Minibinder design against a C-type lectin domain-containing protein

The target is a C-type lectin domain-containing protein from Percomorphaceae.

Target sequence: MYFTSTMYKVLCVVDAGWRNDDCSKRRPFSCFHNGLVLVKENKTWEEAMERCRQQHRDLVSVTSESVLLETLRTSRWAQAARVWTGLRFLAGGWLWVSGETVSYQAWSPGETPQCPAWIRRCGALSLEGRRWESWDCADTLNFVCNIE

Starting binder sequence: NKKKEKQRKKDFNIFQLIIQLIKEKMKRLKEAIKSSSSSSSSEAKIINLIFQIIELIIFLKLNIFPFLKRLKKDAQ

Modelled complex:
């Protein structure tokens, strides 16, 4: 496994693969919440989905404004402009790969979610725009996994 | 082993979602074929439904292989 320069910060994530508040019980883990884990590896959408699944998680489902804000907060450590979410366009509609219903909407201005571009079949979160974008599933991005 | 069981339920959730979507699209396909009146819009709808079903089947297939790998690890 190839580690970034923040190996010691990743230990609680890698070792546990879970949210463990007793990992260190320290205040510096303000971005270490019960929901979300940023993975600072560049993976295609499908690779990211499997990577989360190997840790008994799913790619994040951004089902509310509060989850959107938490995903953005978790993603401020990302070394990219975008992170993968669990949003996937299949058979004429967007779905969360967790199986949760897509009811909350946070698309960036200019997106046409009913008719995404044919190459942009996955949903990414733009960290600058703080909104969803349809994106090329073959691109490699950091990604966010939810809790188990 | 509660974690492994929870992960199997999560894996089944996505399988259940995809299978349910396939069933819905197959139902709509059967209805579209039965009600077809030789219009070009009816043919386009049927073709689109077929492509949607194929897309769902391909996605389901892509998820089955990694799932089987995880089951093999659990059996060890």
């Amino acid at each position: 496994m190839y580690f970034t320069s923040t190996m010691y910060k990743v230990l609680c994530v890698v070792d546990a693969g879970w949210r463990n508040d007793d990992c260190s019980k320290r205040r510096p883990f303000s971005c270490f919440h019960n929901g979300l884990v940023l993975v600072k590896e560049n993976k295609t959408w499908e690779e990211a989905m499997e990577r989360c699944r190997q840790q008994h998680r799913d790619l994040v489902s951004v089902t509310s404004e509060s989850v959107l804000l938490e995903t953005l907060r978790t993603s401020r450590w990302a070394q990219a402009a975008r992170v993968w979410t669990g949003l996937r366009f299949l058979a004429g509609g967007w779905l969360w790969v967790s199986g949760e219903t897509v009811s909350y909407q946070a698309w960036s201005p200019g997106e046409t979610p009913q008719c995404p571009a044919w190459i942009r079949r996955c949903g990414a979160l733009s960290l600058e725009g703080r909104r969803w974008e349809s994106w090329d599933c073959a691109d490699t991005l950091n990604f966010v996994c939810n809790i188990e | 082993n509660k974690k492994k069981e929870k992960q199997r339920k999560k894996d089944f959730n996505i399988f259940q979602l995809i299978i349910q979507l396939i069933k819905e699209k197959m139902k709509r396909l059967k209805e579209a074929i039965k009600s077809s009146s030789s219009s070009s819009s009816s043919e386009a709808k049927i073709i689109n439904l077929i492509f949607q079903i194929i897309e769902l089947i391909i996605f389901l297939k892509l998820n089955i292989f990694p799932f089987l790998k995880r089951l093999k690890k659990d059996a060890q």

Every structure and binding effect described here is predicted by computation, not measured.

Round 1 makes two edits to the starting binder, Lys10Met and Arg70Ala. Lys10, in the first helix, hydrogen bonds to the backbone of the target's His56 and Glu148. Arg70, in the second helix, forms a salt bridge with target Glu50 and lies against the like-charged Arg53. The pair gives a predicted loss and is dropped. The variant cannot be placed reliably on the target. Neither new side chain can donate a hydrogen bond, which may explain the loss, though either edit could be responsible.

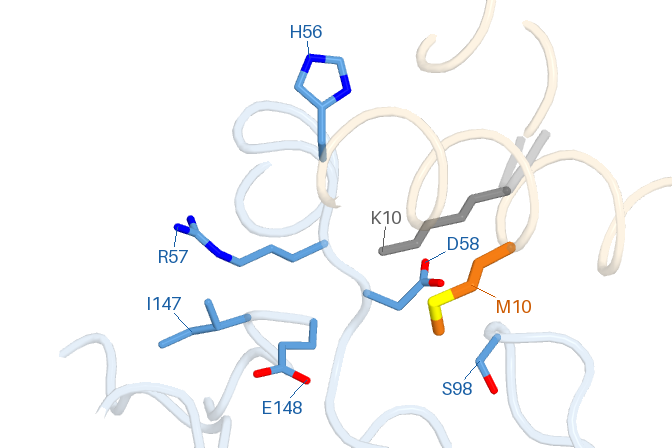
Lys10Met near target His56 and Glu148, with the old side chain in gray, the new one in orange and target residues in blue. Each close-up shows one of several predicted models, with close polar atoms joined by dashes; the description keeps to bonds found in a majority of the models.

Round 2 tries Phe59Met in the second helix, where the phenylalanine rests against the target's Trp45, Arg88 and Leu90. Predicted binding is reduced, so Phe59 stays. The binding position becomes uncertain. Methionine is also hydrophobic, but a flexible chain probably covers this patch less well than a flat, rigid ring.

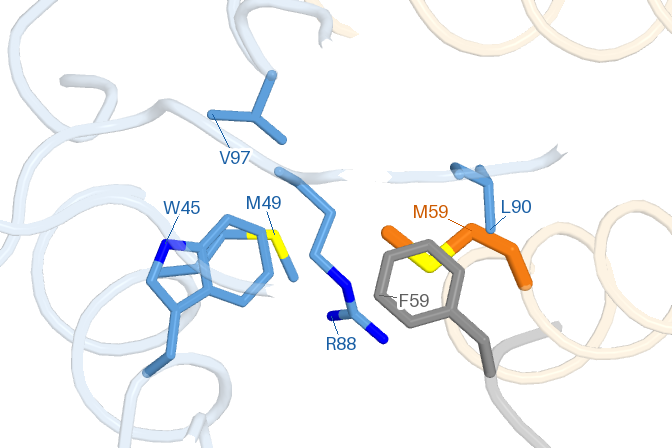
Phe59Met with target Trp45, Arg88 and Leu90.

In round 3 the edit is Ile14Met, at a first-helix position that leans on the target's Val97. This variant is predicted to bind more tightly and becomes the parent, the design on which further edits are made. Met14 brushes target Met49, Arg53 and Val97, while binder Pro66 eases away from target Glu50. A longer, unbranched side chain may reach across this surface better, but such light contacts do not fully explain the gain.

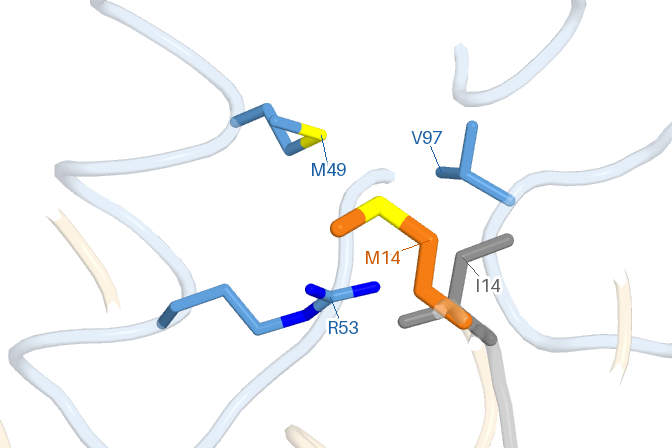
Ile14Met with target Met49, Arg53 and Val97.

Round 4 combines Gln7Arg and Arg70Met. In the parent, Gln7 lies against target His56 and hydrogen bonds to it and to the backbone of Arg53 and His56. Arg70 pairs with target Glu50 and rests on Arg53 and Gln54. The variant ranks lower and is set aside. It has no dependable placement, and because two polar contact sites change together, this round cannot say which matters.

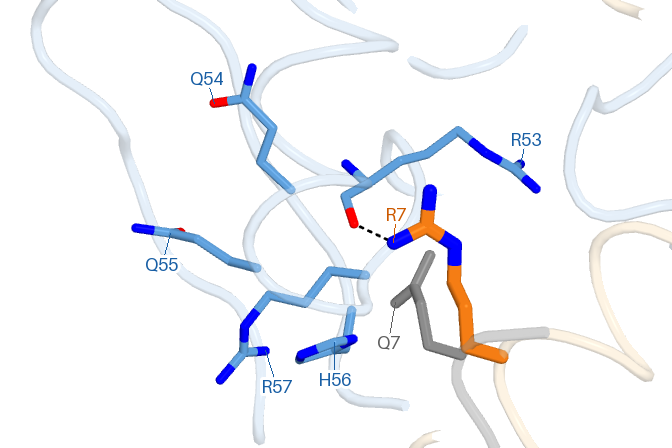
Gln7Arg beside target Arg53, His56 and Arg57.

Round 5 brings in Gln52Thr and Leu56Ser. Both original residues sit in the second helix and press against Ala91, in a target loop. The result is a large predicted loss, and neither edit is kept. The model no longer settles on a binding position. Both replacements are shorter and less favorable in a helix, so together they may leave the loop poorly supported.

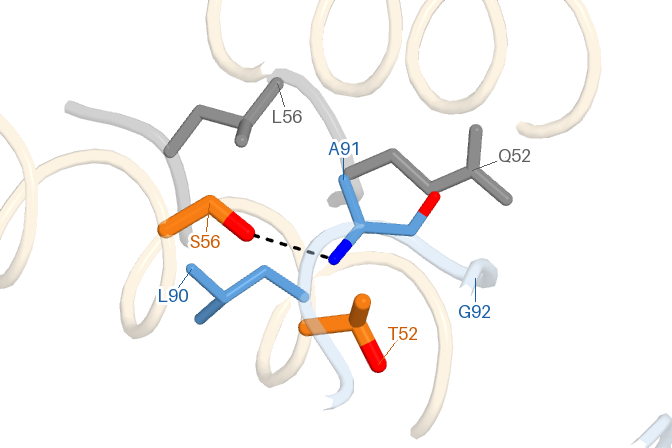
Gln52Thr and Leu56Ser beside target Leu90, Ala91 and Gly92.

Round 6 tests Pro66Glu, where the second-helix proline only grazes the target's Glu50. The variant is predicted to bind more weakly, and the parent stands. Glu66 reaches Glu50, but this puts two negative charges together, a likely source of the loss. Elsewhere, binder Lys10 loses its hydrogen bond to the target's His56 backbone, and binder Phe59 leaves target Arg88.

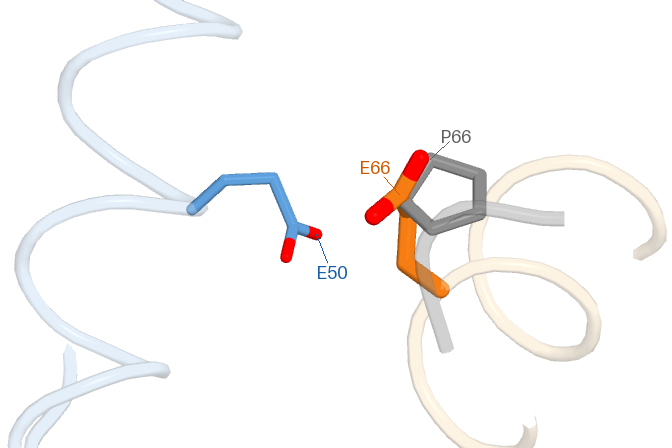
Pro66Glu next to target Glu50.

Round 7 changes a first-helix residue in faint contact with the target's Ser98, through Asn13Asp. It ranks lower and is not retained. Asp13 has no lasting contact with the target. Binder Pro66 moves against target Glu50, but Lys10 loses its bond to the target's Glu148 backbone and Leu17 comes off target Leu95. The added charge may unsettle the first helix's fit, though no direct contact accounts for it.

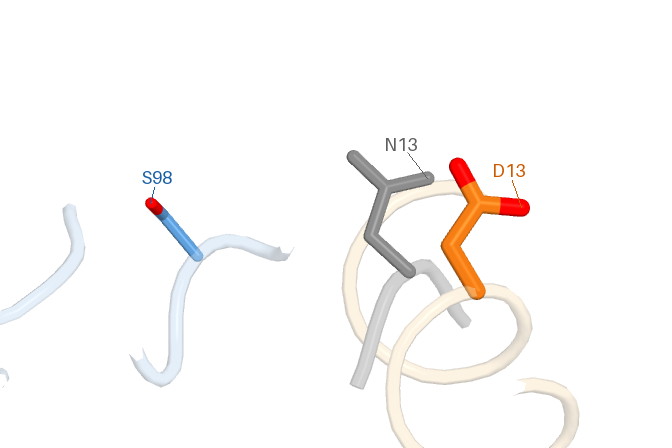
Asn13Asp near target Ser98.

Round 8 is Gln52Phe, replacing the glutamine that lies against target Ala91. Predicted binding is reduced and the edit is discarded. The binder takes up a different pose, in which Phe52 makes no consistent contact with the target. The ring may be too bulky for the space beside the loop.

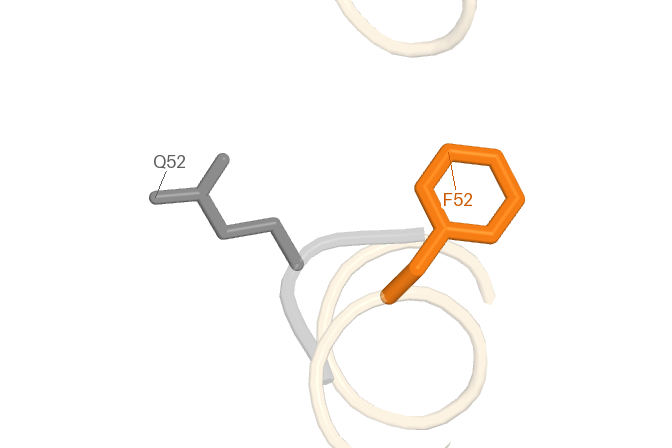
Gln52Phe, with the old binder laid onto the new pose and no target residue close enough to draw.

Round 9 puts Gln52Lys at the same site beside target Ala91. The variant is predicted to bind far more weakly, so Gln52 remains. Its position on the target is unresolved. Lysine is slender like glutamine, so bulk alone seems not to be the issue, and this spot may prefer a neutral amide to either a charge or a ring.

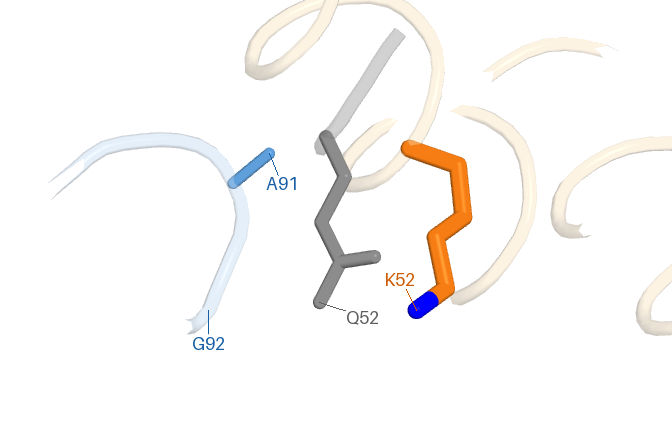
Gln52Lys near target Ala91 and Gly92, with the variant laid onto the parent's pose.

Round 10 pairs Lys10Phe with Gln52Tyr. Lys10 lies along the target's His56 and Glu148 and hydrogen bonds to their backbone, while Gln52 meets target Ala91. The variant ranks far lower and goes no further. No trustworthy complex emerges. Phenylalanine cannot make the lysine's hydrogen bonds, and tyrosine puts another ring at position 52, so either edit or both could contribute.

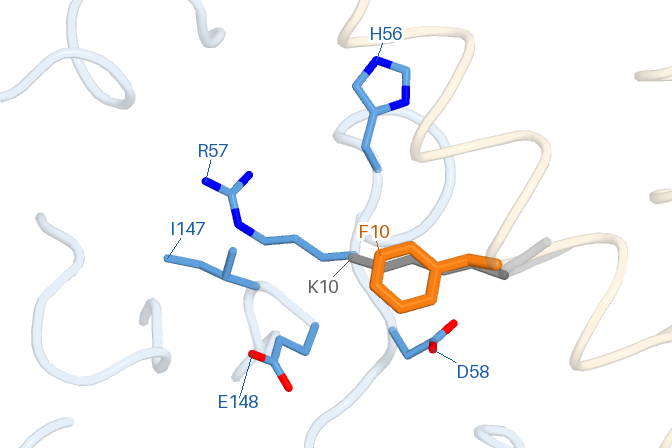
Lys10Phe near target His56, Asp58 and Glu148, with the variant laid onto the parent's pose.

Round 11 applies Phe59Ala to the ring that covers the target's Trp45, Arg88 and Leu90. A large predicted loss follows, and Phe59 is retained. The binder has no well-defined seat on the target. Alanine leaves only a methyl group, and together with the methionine result this suggests that the patch needs a broad hydrophobic side chain.

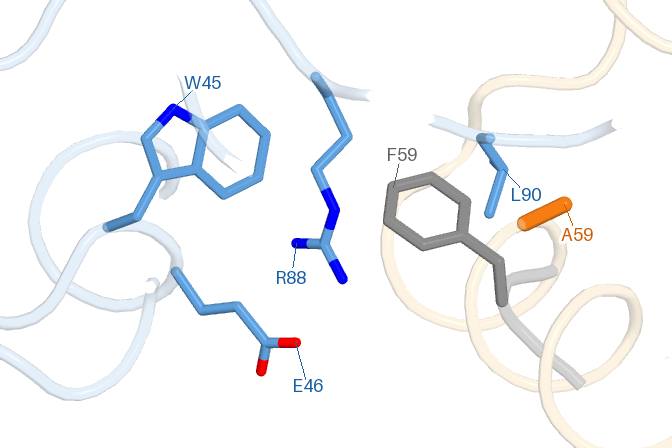
Phe59Ala with target Trp45, Arg88 and Leu90.

In round 12, Glu55Val replaces a second-helix glutamate that rests on target Leu90 and hydrogen bonds to the backbone of Ala91. Predicted binding is sharply reduced, and the parent is unchanged. The pose is left in doubt. Valine is short and has no hydrogen-bond acceptor in its side chain, so it probably cannot hold the loop as glutamate does.

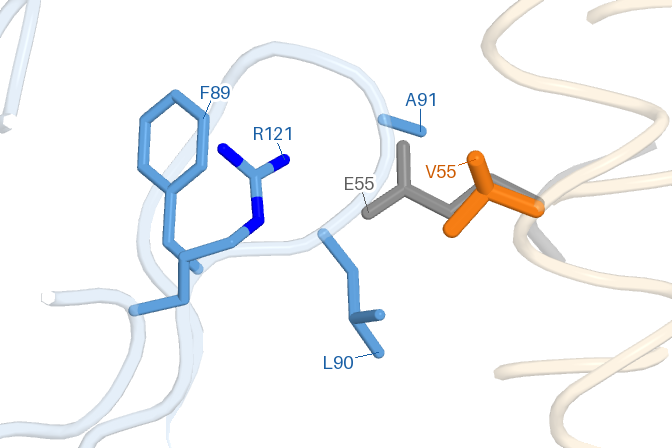
Glu55Val near target Leu90, Ala91 and Arg121, with the variant laid onto the parent's pose.

Round 13 takes Arg70Met by itself. The arginine forms a salt bridge with target Glu50 and lies against Arg53 and Gln54. This variant ranks far lower, and Arg70 stays. It cannot be positioned with confidence. Methionine keeps much of the length but loses the charged, hydrogen-bonding tip, which appears to be worth more in this parent than any relief from repulsion by Arg53. This edit could therefore account for the loss in round 4.

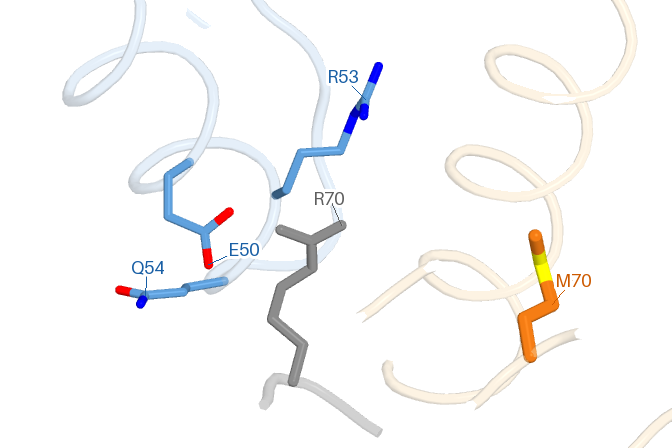
Arg70Met near target Glu50, Arg53 and Gln54, with the variant laid onto the parent's pose.

Round 14 joins Met14Thr and Glu55Asp. Met14 lightly contacts the target's Met49, Arg53 and Val97, and Glu55 meets target Leu90 and the Ala91 backbone. The pair is predicted to bind much more weakly and is dropped. No reliable arrangement is found. Aspartate preserves the charge, but both edits shorten a side chain, so lost reach at one or both sites is a plausible cause.

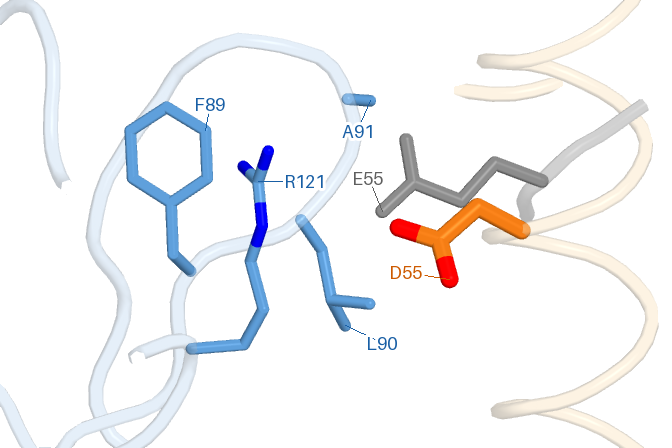
Glu55Asp with target Leu90, Ala91 and Arg121.

Round 15 makes Lys3Asp near the start of the first helix, where the lysine has no regular contact with the target. Predicted binding is essentially unchanged, and the edit is not carried forward. Asp3 also stays clear of the target, which probably explains why reversing the charge is tolerated. Binder Met14 settles onto target Val97, while Lys10 loses its bond to the target's His56 backbone.

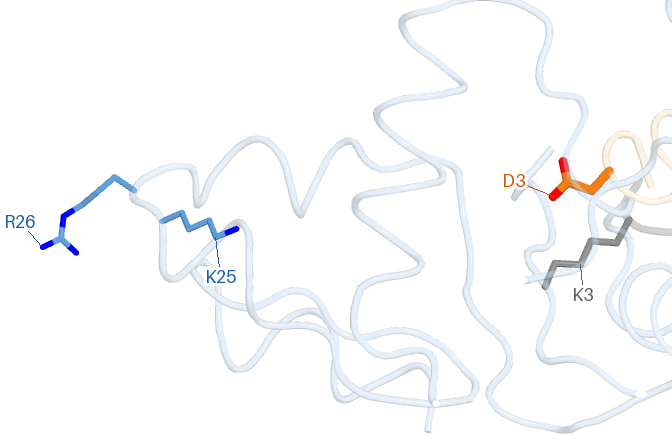
Lys3Asp with the target's Lys25 and Arg26.

Round 16 tries Pro66Ile at the proline that skims target Glu50. Predicted binding is improved, and this variant, which keeps Met14, becomes the parent. The pose shifts, and Ile66 lies against target Glu50 and Arg53. Binder Met14 now rests on target Val97, Phe59 on Met49, and Leu62 on Glu46. In exchange, Lys10 gives up its bonds to the target's His56 and Glu148 backbone, and Leu17 leaves target Leu95. Isoleucine probably covers the carbon portions of the charged side chains without the repulsion that glutamate brought. Removing proline may also make the helix more regular.

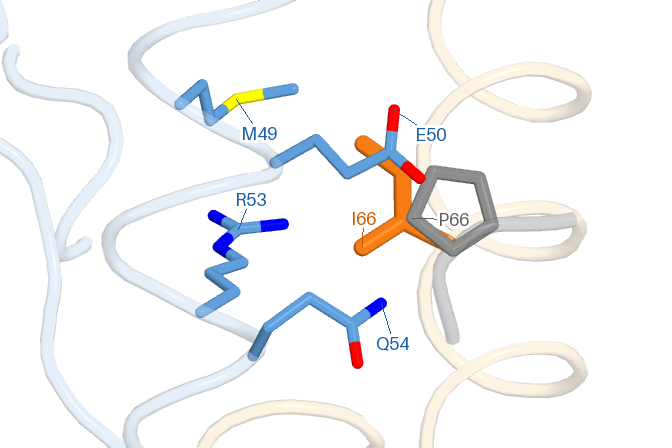
Pro66Ile near target Glu50 and Arg53, with the old binder laid onto the new pose.

Round 17 tests Glu55Ile. In the new parent, Glu55 hydrogen bonds to the target's Ala91 backbone and also forms a salt bridge with its Arg121. The edit brings a large predicted loss and is discarded. The binding position is again uncertain. Isoleucine can make neither interaction, and as with valine, hydrophobic surface seems a poor substitute for the carboxylate.

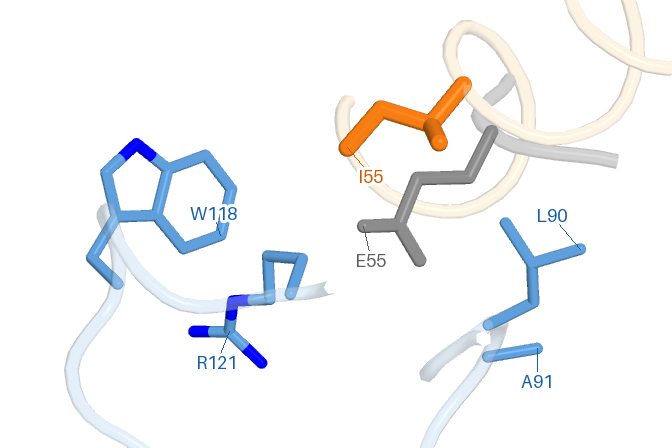
Glu55Ile with target Leu90, Ala91 and Arg121.

Round 18 combines Leu21Phe and Glu55Asp. Leu21, in the first helix, has no persistent target contact, while Glu55 engages the target's Ala91 backbone and Arg121. The variant ranks far lower, so both edits are left behind. In a shifted pose, Phe21 just reaches target Leu95, and Asp55 only brushes target Phe89, Leu90 and Ala91, with neither the hydrogen bond nor the salt bridge. Binder Arg70 also leaves target Gln54. Aspartate looks too short for this site, although it is never tested alone and Phe21 may share responsibility.

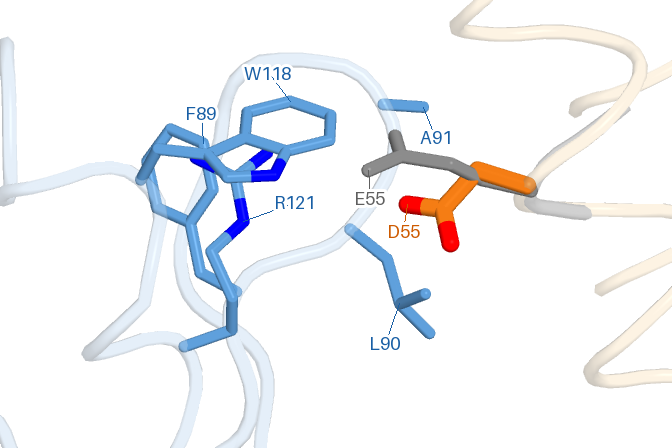
Glu55Asp with target Phe89, Leu90, Ala91 and Arg121.

Round 19 makes Gln7Arg and Met14Phe. In the parent, Gln7 lies against target His56 and Met14 against target Val97. Together they give a predicted gain, and both are kept. Arg7 stays against His56, hydrogen bonds to the target's Arg57 backbone and forms a salt bridge with its Asp58, despite being near the like-charged Arg53. Phe14 covers target Val97 and Gly99, and binder Lys10 gains its own salt bridge to Asp58. Better charge pairing and a broader hydrophobic contact could each help, but neither edit is isolated.

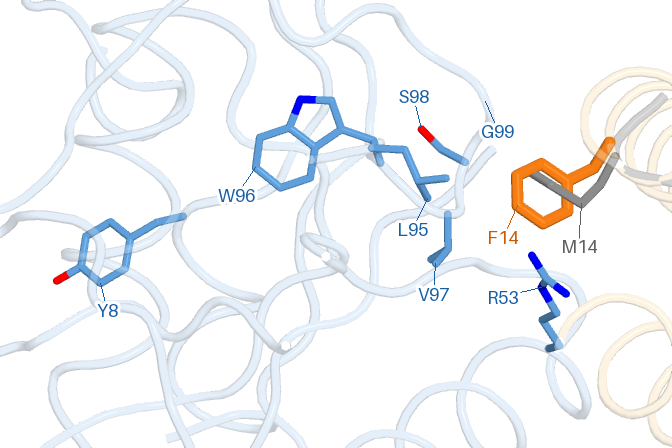
Met14Phe with target Arg53, Val97 and Gly99.

The round 19 design is the best overall. It differs from the start by Gln7Arg, Ile14Phe and Pro66Ile, is predicted to bind far more tightly, and has a confidently modelled interface.

Final binder sequence: NKKKEKRRKKDFNFFQLIIQLIKEKMKRLKEAIKSSSSSSSSEAKIINLIFQIIELIIFLKLNIFIFLKRLKKDAQ

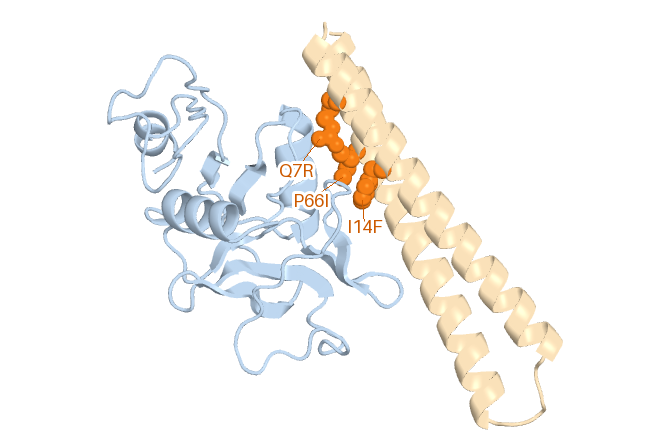
The final complex, with the target in pale blue, the binder in pale orange and side chains that differ from the start as orange spheres.

The predictions favor a binder whose second helix holds the target's Ala91 loop and the hydrophobic patch beside it. Binder position 59 wants a broad ring, with phenylalanine covering target Trp45, Met49 and Leu90. Position 55 wants glutamate, long enough to reach both the Ala91 backbone and target Arg121. Glutamine is the preferred residue among those tried at 52, and Leu56 is worth keeping beside it, although it is only changed as part of a pair. Farther along, position 66 favors isoleucine against target Glu50 and Arg53. Position 70 favors arginine over methionine, though in the final model it rests on target Gln54 and binder Lys69 supplies the salt bridge to Glu50.

On the first helix, the predictions favor a sizeable hydrophobic residue at 14, over target Val97, and positive side chains at 7 and 10, near target Asp58 and Glu148. The support for Arg7, Lys10 and Phe14 comes from paired edits and modelled contacts. The changes to avoid are a smaller side chain at 59, a hydrophobic or probably a shorter one at 55, a ring or lysine at 52, loss of the charge at 70, and an acidic residue at 13 or 66.